# Reading a Nanobody Interface, One Mutation at a Time

The target is peptidyl-prolyl cis-trans isomerase C, possibly a single domain of it, and the binder is a nanobody. Residues are numbered sequentially along each chain as shown.

Target: MANKVKASHILVDKHSQAEKIHDQVTKHNFSNLAKNFSTCPSRKKGGNLGEFGRGQMVKEFDKVVFAMEVGEISKPVKTKFGYHIIMRTK

Starting nanobody, the first template: EVQLAESGGGLVEPGGSLRLSCAASGRLSDYPGVGWGRQAPGKQRELVATISRDGGTDYVDSVKGRFTISRDNAKNTVYLQMNSLKPEDTAVYYCNASKLSEGAAVQDSWGQGTQVTVSS

Folding the sequences together gives this model.
């Protein structure tokens, strides 16, 4: 069982904004949407977070990403930082 | 780096109320995550209430319905209204401001804490 994943995310402040992004996001346009809309510094790398293990991200993010399939894009995930759209890439 | 100063703690009877305040030396708007944590004797510190930049709140189950977090942007201040206090709420309460690094690692700032004691 892999203890590490690779993922990207788009972080926005409002739920309605996250819903609109989720409605249009694909694996192809994810990076561009992150660069255009994300409030996280990872936007500079298209939302790419690299590889990480359990417990390295906030709890709500961690719970979702480790339950995702490779290639899956999540529904909006609420954390204290706002709303995340997560794509697991490995 | 923001510096945080808590006030409003004290001794209160069960069922009572207290209002905690947290004054920030910097702009809280630079920190999308703001909240209150507490540390009871012999336990690890836990976040109990958070408020995001857009005003969305979240609470742990043990305080939901009893505690209310709010912020006053004009005063650069965060509040925790604590009602219906129980002995198990006894702890040092800490203000927290959080942001994410480029790799989405959490970068926390914590205050020095204010003691809340609930005893009959």
């Amino acid at each position: 069982m892999a203890n590490k994943v690779k993922a990207s995310h788009i972080l926005v402040d409002k739920h309605s904004q996250a819903e609109k992004i989720h409605d249009q996001v694909t694996k192809h346009n994810f990076s561009n949407l992150a660069k255009n809309f994300s409030t996280c510094p990872s936007r500079k790398k298209g939302g790419n977070l690299g590889e990480f293990g359990r417990g390295q991200m906030v709890k709500e993010f961690d719970k979702v990403v480790f339950a995702m399939e490779v290639g899956e894009i999540s529904k909006p995930v609420k954390t204290k930082f706002g709303y995340h759209i997560i794509m697991r890439t490995k | 780096e923001v510096q945080l100063a808590e006030s409003g703690g004290g001794l209160v009877e069960p069922g009572g109320s207290l209002r905690l305040s947290c004054a920030a030396s910097g702009r809280l708007s630079d920190y999308p995550g703001v909240g209150w944590g507490r540390q009871a004797p012999g336990k690890q510190r836990e976040l109990v209430a958070t408020i995001s930049r857009d005003g969305g709140t979240d609470y742990v189950d043990s305080v939901k319905g009893r505690f209310t977090i709010s912020r006053d942007n004009a005063k650069n201040t965060v509040y925790l209204q604590m009602n219906s206090l129980k002995p198990e709420d006894t702890a040092v309460y800490y203000c927290n401001a959080s942001k994410l690094s480029e790799g989405a690692a959490v970068q926390d700032s914590w205050g020095q804490g204010t003691q809340v004691t609930v005893s009959s």

Every structure and every outcome below is computed: a prediction model's view of the interface, not a laboratory assay, decides whether a variant counts as better or worse.

## 1. A105R

What's the verdict on A105R, a mutation in the binder's CDR3?

Favourable: binding is predicted to improve, and R105 is carried into the template. The binder's A105 has no lasting contact with the target. R105 lies against the target's Q56 and M57, two neighbouring loop residues. A likely reason is reach: arginine's long side chain can cover surface that alanine's single methyl group cannot.

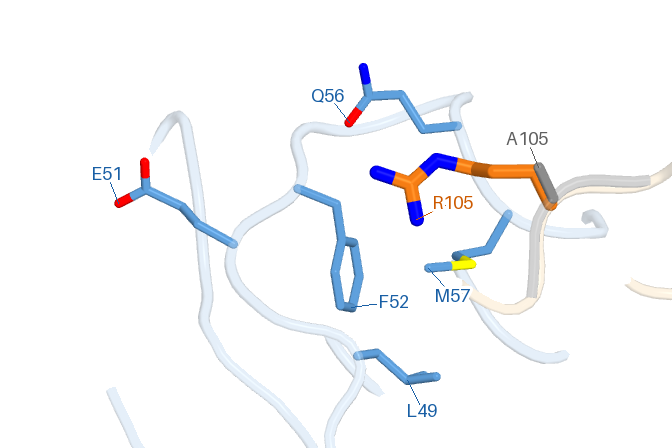
Close-up of A105R, with the old side chain in gray, the new one in orange and the target's L49, E51, F52, Q56 and M57 in blue. Each close-up shows one of several predicted models, with close polar atoms joined by dashes; the text goes by what most predictions agree on, which may be fewer bonds.

## 2. G33W

Compare the G33W variant, changed in CDR1, with the template: which is predicted to bind the target more tightly?

The template does, by a wide margin, so G33 stays. In the template, the binder's G33 lightly touches the target's K80 and F81. With W33, the model no longer places the nanobody on the target with any confidence, so there are no new contacts to interpret. Size is the probable problem: glycine has no side chain, tryptophan has the largest of all, and a spot this close to the target may have no room for it.

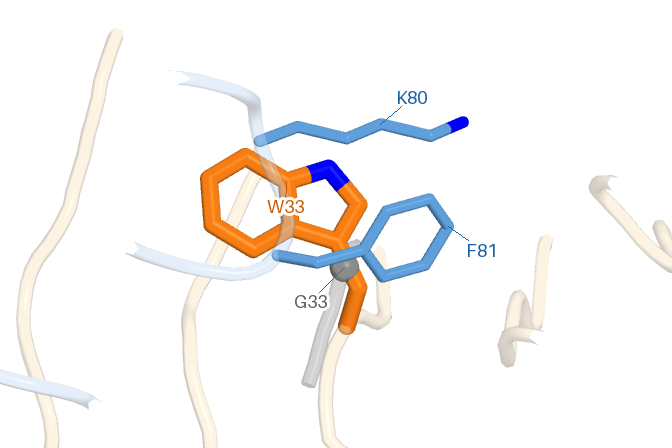
Close-up of G33W, with the target's K80 and F81 drawn.

## 3. S101T

Does the S101T variant, altered in CDR3, bind the target more tightly than the template does?

No, just as tightly, according to the prediction, and the template keeps S101. Serine and threonine both make only slight contact with the target's C40 and P41. Elsewhere, the binder's D54 comes to rest against the target's D13, with no visible benefit. The swap is mild, since threonine keeps serine's hydroxyl and adds one methyl group, which probably explains why so little changes.

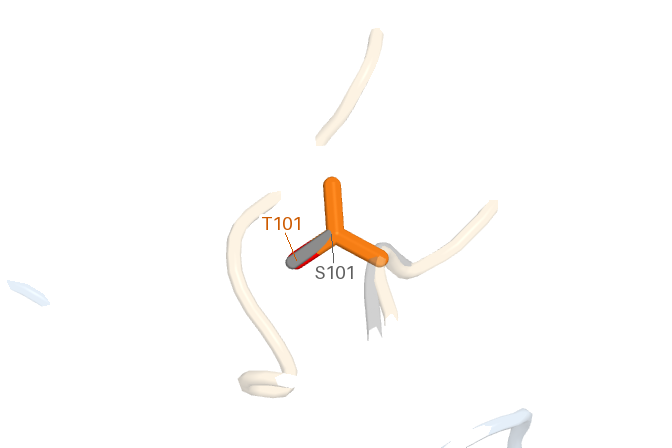
Close-up of S101T, where no target residue is close enough to be drawn.

## 4. K99R + G103Y

Tell me whether the K99R + G103Y variant, with two CDR3 mutations, gains or loses affinity for the target.

It gains affinity, the model predicts, and both mutations join the template. At position 99 the contact hardly changes: lysine and arginine each just brush the target's F81, and both are positively charged. At position 103, glycine lightly touches the target's L49 and M57, while tyrosine touches those two and K45 as well. The broader reach of Y103 may help, but the mutations are tried together, so neither can claim the gain.

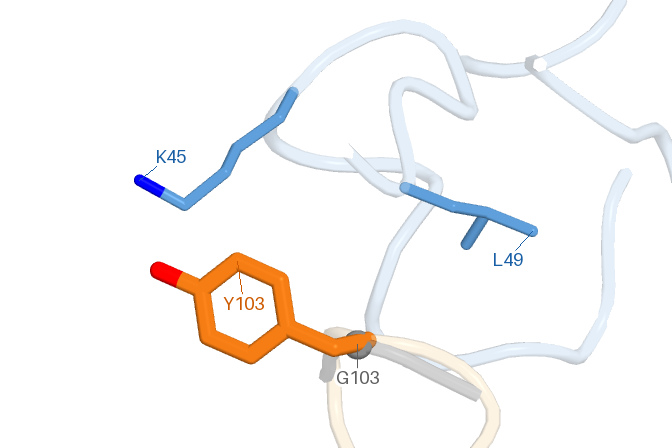
Close-up of G103Y, with the target's K45 and L49 drawn.

## 5. S101R + Y103V + A104P

What's the verdict on S101R + Y103V + A104P, three mutations close together in CDR3?

Unfavourable, with much weaker binding predicted; the template is unchanged. Before the change, the binder's S101 grazes the target's C40 and P41, Y103 grazes K45, L49 and M57, and A104 sits firmly against L49 and M57. Afterwards the model finds no placement it trusts, so all of these contacts are in doubt. Proline's rigidity may disturb the loop, but the trial cannot separate that from the added charge at 101 or the lost aromatic ring at 103.

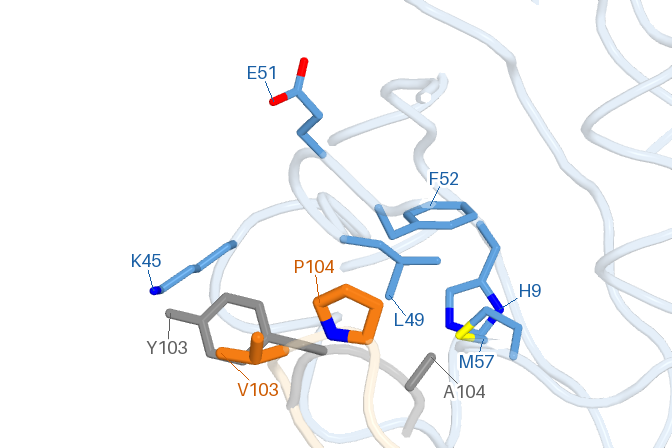
Close-up of Y103V and A104P, with the target's H9, K45, L49, E51, F52 and M57 drawn.

## 6. L100K

Compare the L100K variant, a single CDR3 mutation, with the template: which should bind the target more tightly?

The template, and the predicted gap is large, so L100 remains. The binder's L100 nestles against the target's C40 and F81. With K100, confidence in the whole binding pose disappears. The likely reason is polarity: leucine suits a largely nonpolar contact, whereas lysine brings a positive charge that is costly to bury there.

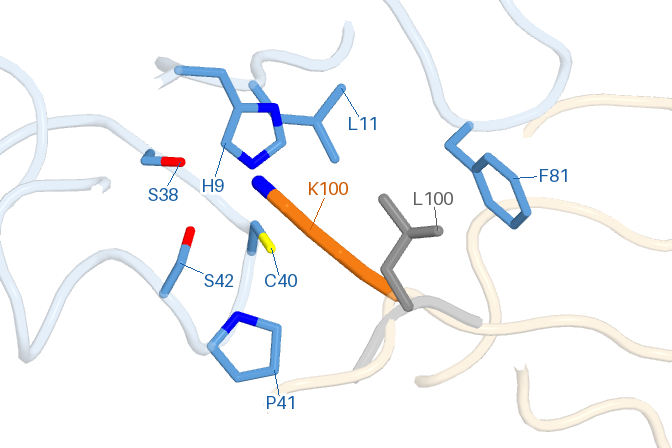
Close-up of L100K, the variant laid onto the earlier design's pose, with the target's H9, L11, S38, C40, P41, S42 and F81 drawn.

## 7. G56S + S98A

Does the G56S + S98A variant, with one mutation in CDR2 and one in CDR3, bind the target more tightly than the template?

Yes, more tightly, by prediction, and both mutations are carried forward. The binder's G56 makes no lasting contact, while S56 hydrogen-bonds to the target's K78. S98 has a hydrogen bond to the target's K80 and leans on F81; A98 gives up the bond but keeps F81. Two more hydrogen bonds appear, from the binder's S52 to K78 and from D54 to Y83. The new polar contacts in CDR2 may outweigh the one lost at 98, though the pair is never split.

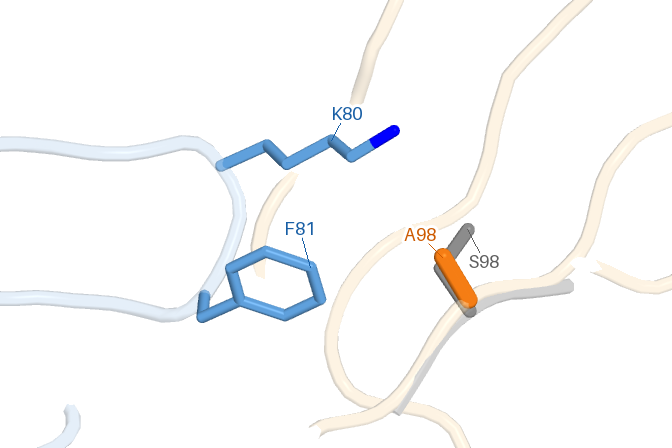
Close-up of S98A, with the target's K80 and F81 drawn.

## 8. R53S + S56N

Tell me whether the R53S + S56N variant, with both mutations in CDR2, gains or loses affinity for the target.

It is predicted to lose affinity, and the template stands. The binder's R53 forms a salt bridge with the target's D13; S53 has no lasting contact at all. N56 also fails to keep the hydrogen bond that S56 makes to K78, and the bonds from S52 to K78 and from D54 to Y83 vanish too. Losing the positive charge opposite D13 is a plausible cause, but the change at 56 may contribute.

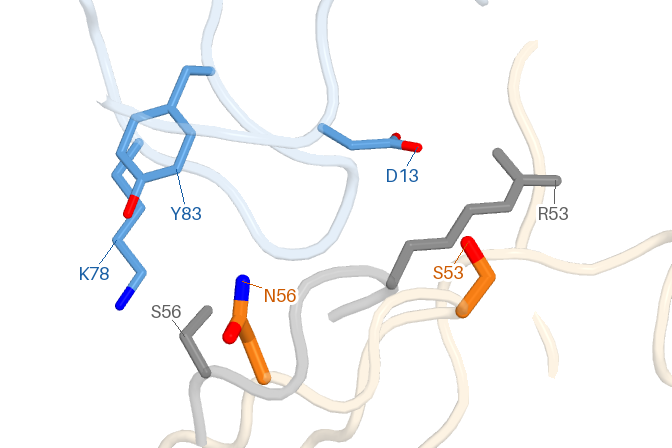
Close-up of R53S and S56N, with the target's D13, K78 and Y83 drawn.

## 9. S52W + S101V

What's the verdict on S52W + S101V, which joins a CDR2 mutation to one in CDR3?

Unfavourable, with far weaker binding predicted; neither mutation is kept. In the template, the binder's S52 hydrogen-bonds to the target's K78 and to the backbone of K80, while S101 makes only light contact with C40 and P41. The variant has no pose the model is sure of. Tryptophan is bulky and cannot replace serine's hydroxyl, so S52W is the likelier culprit, though S101V is not tested alone.

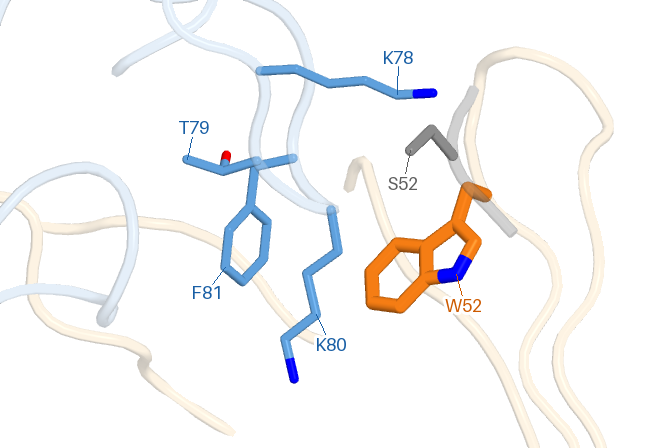
Close-up of S52W, with the target's K78, T79, K80 and F81 drawn.

## 10. A104G

Compare the A104G variant, trimmed by one methyl group in CDR3, with the template: which binds the target more tightly?

Neither; the prediction rates them equivalent, and A104 stays for now. The binder's A104 sits against the target's L49 and M57, and G104 touches the same two more lightly. Alanine's methyl group is small, so its contribution here is probably small as well.

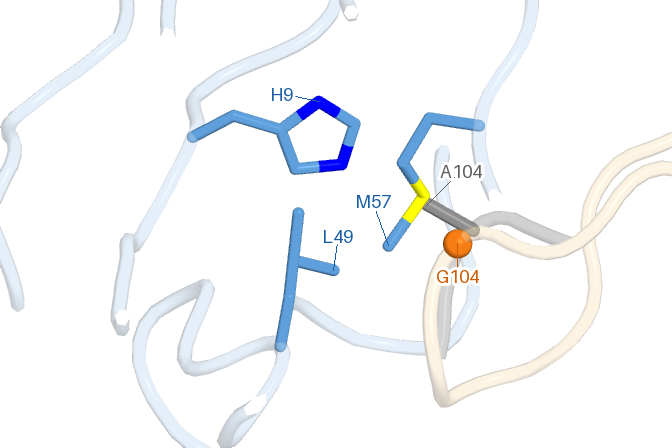
Close-up of A104G, with the target's H9, L49 and M57 drawn.

## 11. V34A

Does the V34A variant, changed in CDR1, bind the target more tightly than the template does?

No, just as tightly, as far as the model can tell, and V34 is retained. Neither valine nor alanine touches the target in a lasting way. Two hydrogen bonds disappear elsewhere, from the binder's D54 to the target's Y83 and from S56 to K78, yet the predicted binding holds. The contacts don't explain why, but they do warn against treating every hydrogen bond as essential.

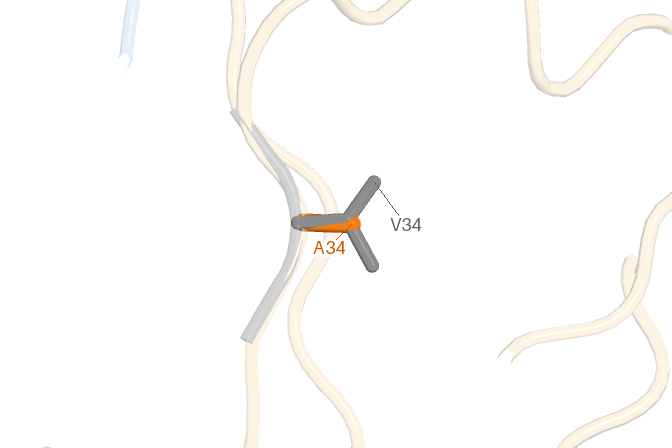
Close-up of V34A, where no target residue is close enough to be drawn.

## 12. R53L + S101T

Tell me whether the R53L + S101T variant, mutated in CDR2 and CDR3, gains or loses affinity for the target.

It loses affinity, the model predicts, so R53 and S101 both stay. The binder's R53 pairs with the target's D13 through a salt bridge, and L53 only skims that residue. T101 touches C40 and P41 as lightly as S101 does, and S101T made no difference when tried alone on an earlier template. That points to R53L: leucine has bulk but no charge to offer an aspartate.

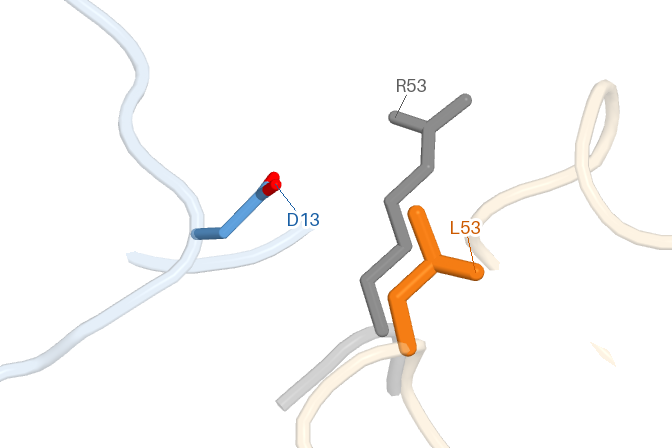
Close-up of R53L, with the target's D13 drawn.

## 13. G33A + A104G + V106A

What's the verdict on G33A + A104G + V106A, one CDR1 mutation with two in CDR3?

Favourable: binding is predicted to improve, and all three mutations enter the template. The binder's A33 rests more fully on the target's K80 and F81 than G33 does. G104 has a lighter hold on L49 and M57 than A104, and A106 keeps V106's contact with F81. The binder's D108 also gains a salt bridge with K80. Since A104G alone was neutral, the benefit may come from the other two or from the combination; no variant settles it.

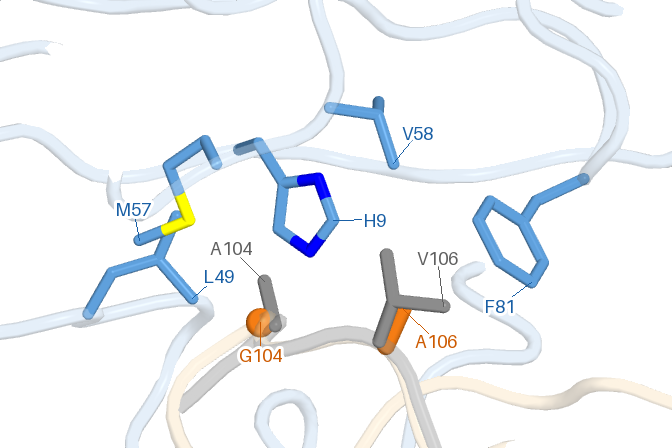
Close-up of A104G and V106A, with the target's H9, L49, M57, V58 and F81 drawn.

## 14. D54S

Compare the D54S variant, a CDR2 mutation, with the template: which is predicted to bind the target more tightly?

The template does, and D54 stays. The binder's D54 hydrogen-bonds to the target's Y83. S54 turns to D13 instead, resting against it and bonding to its backbone. Meanwhile S52 loses its hydrogen bonds to K78 and to the backbone of K80. The new contact apparently doesn't repay those losses.

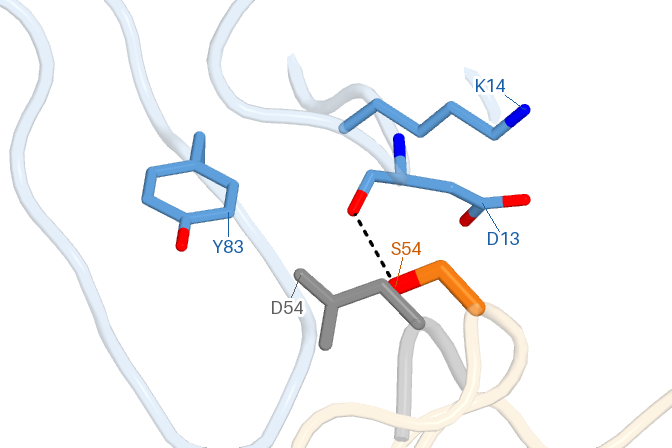
Close-up of D54S, with the target's D13, K14 and Y83 drawn.

## 15. P32D

Does the P32D variant, altered in CDR1, bind the target more tightly than the template?

No, less tightly, by prediction, and P32 is kept. Both proline and aspartate lie against the target's F81, so the contact itself survives. However, the binder's A33 loses its hold on F81, and D54 loses its hydrogen bond to Y83. A charged side chain is probably a poorer partner for an aromatic ring than nonpolar proline.

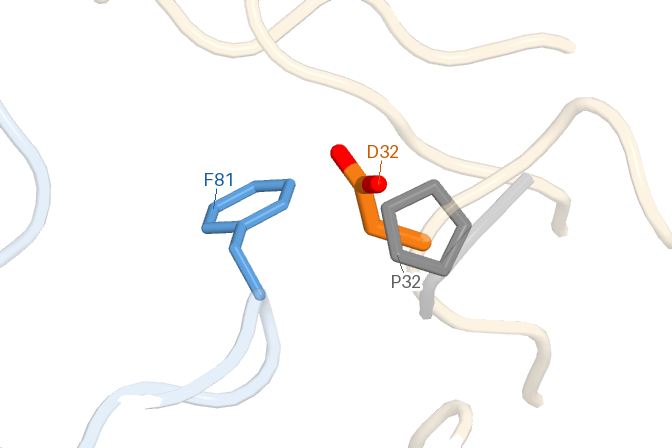
Close-up of P32D, with the target's F81 drawn.

## 16. G104F + A106G

Tell me whether the G104F + A106G variant, with two CDR3 mutations, gains or loses affinity for the target.

It loses affinity, and heavily, according to the model; the template is unchanged. Yet F104 touches far more of the target than G104 does: H9, L49, M57, V58, F61, F81 and H84. In exchange, G106 has a weaker grip on F81 than A106, and the binder's R105 moves off Q56. These losses look too modest to account for the drop, so the contacts leave it unexplained. More contact is not always better.

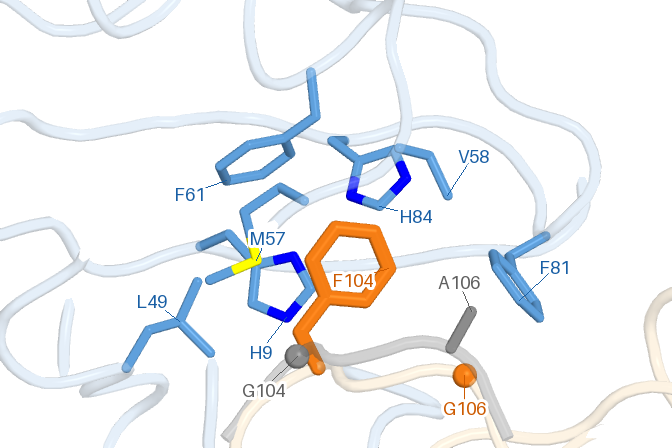
Close-up of G104F and A106G, with the target's H9, L49, M57, V58, F61, F81 and H84 drawn.

## 17. D54E + R105N

What's the verdict on D54E + R105N, pairing a CDR2 mutation with one in CDR3?

Unfavourable, with weaker binding predicted, and neither mutation is adopted. E54 leaves the target's Y83 and lies against D13 and K14, while S52 again loses its bonds to K78 and to the backbone of K80. N105 only lightly meets Q56 and M57, where R105 has a firmer hold. E54 keeps the negative charge but is longer, and N105 is shorter than arginine; either change could be responsible.

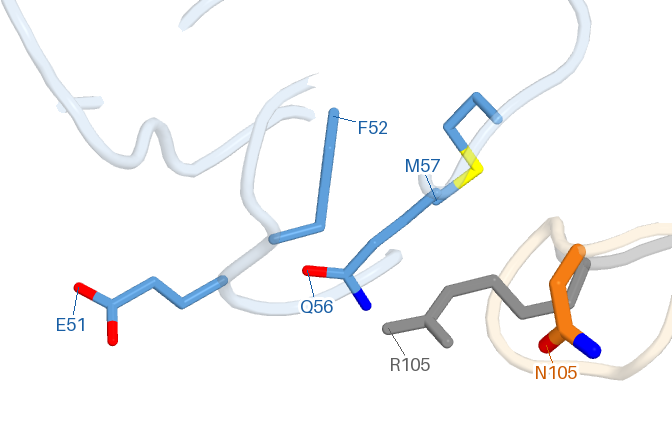
Close-up of R105N, with the target's E51, F52, Q56 and M57 drawn.

## What this target wants from a binder

The template after trial 13 is the overall best, and it is predicted to bind far better than the starting nanobody. It carries G33A, G56S, S98A, K99R, G103Y, A104G, A105R and V106A.

Final design: EVQLAESGGGLVEPGGSLRLSCAASGRLSDYPAVGWGRQAPGKQRELVATISRDGSTDYVDSVKGRFTISRDNAKNTVYLQMNSLKPEDTAVYYCNAARLSEYGRAQDSWGQGTQVTVSS

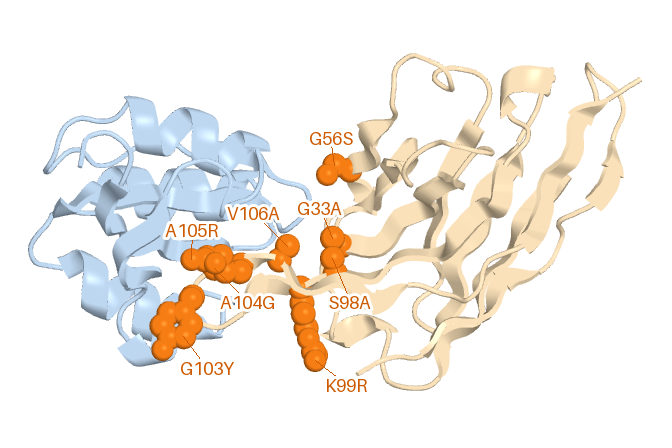
The whole final complex, with the target in pale blue, the binder in pale orange and the side chains that differ from the start shown as orange spheres.

The predictions favor a compact, mostly nonpolar surface around the target's F81, supplied by P32, A33, A98, L100 and A106 of the binder. Position 100 wants a nonpolar side chain, not lysine's charge. Position 32 favors proline over aspartate, and position 33 should stay small: alanine appears in a successful combination, while tryptophan fails alone.

In CDR2, the predictions favor a positive charge at 53 to meet the target's D13; both variants without it do worse, although each carries a second mutation. Keep D54, since serine is worse alone and glutamate is worse in a pair. Small, polar S52 also looks valuable: its bond to K78 is missing from every variant in which D54 or R53 is replaced by serine or glutamate, and all of those are worse. S56 is helpful at most, as its bond can vanish without a predicted cost.

In CDR3, a long side chain at 105 is favored for reaching Q56 and M57, with arginine the clear choice so far. Position 104 tolerates alanine or glycine, while proline and phenylalanine appear only in combinations that fail badly. Serine and threonine are interchangeable at 101. Y103 belongs to a helpful pair, but its own share is unknown. E102, beside P41, and D108, paired with K80, are never mutated, so their importance remains untested.

Above all, avoid bulk where the fit is close and charge where the contact is nonpolar, and don't judge a mutation by its number of contacts alone.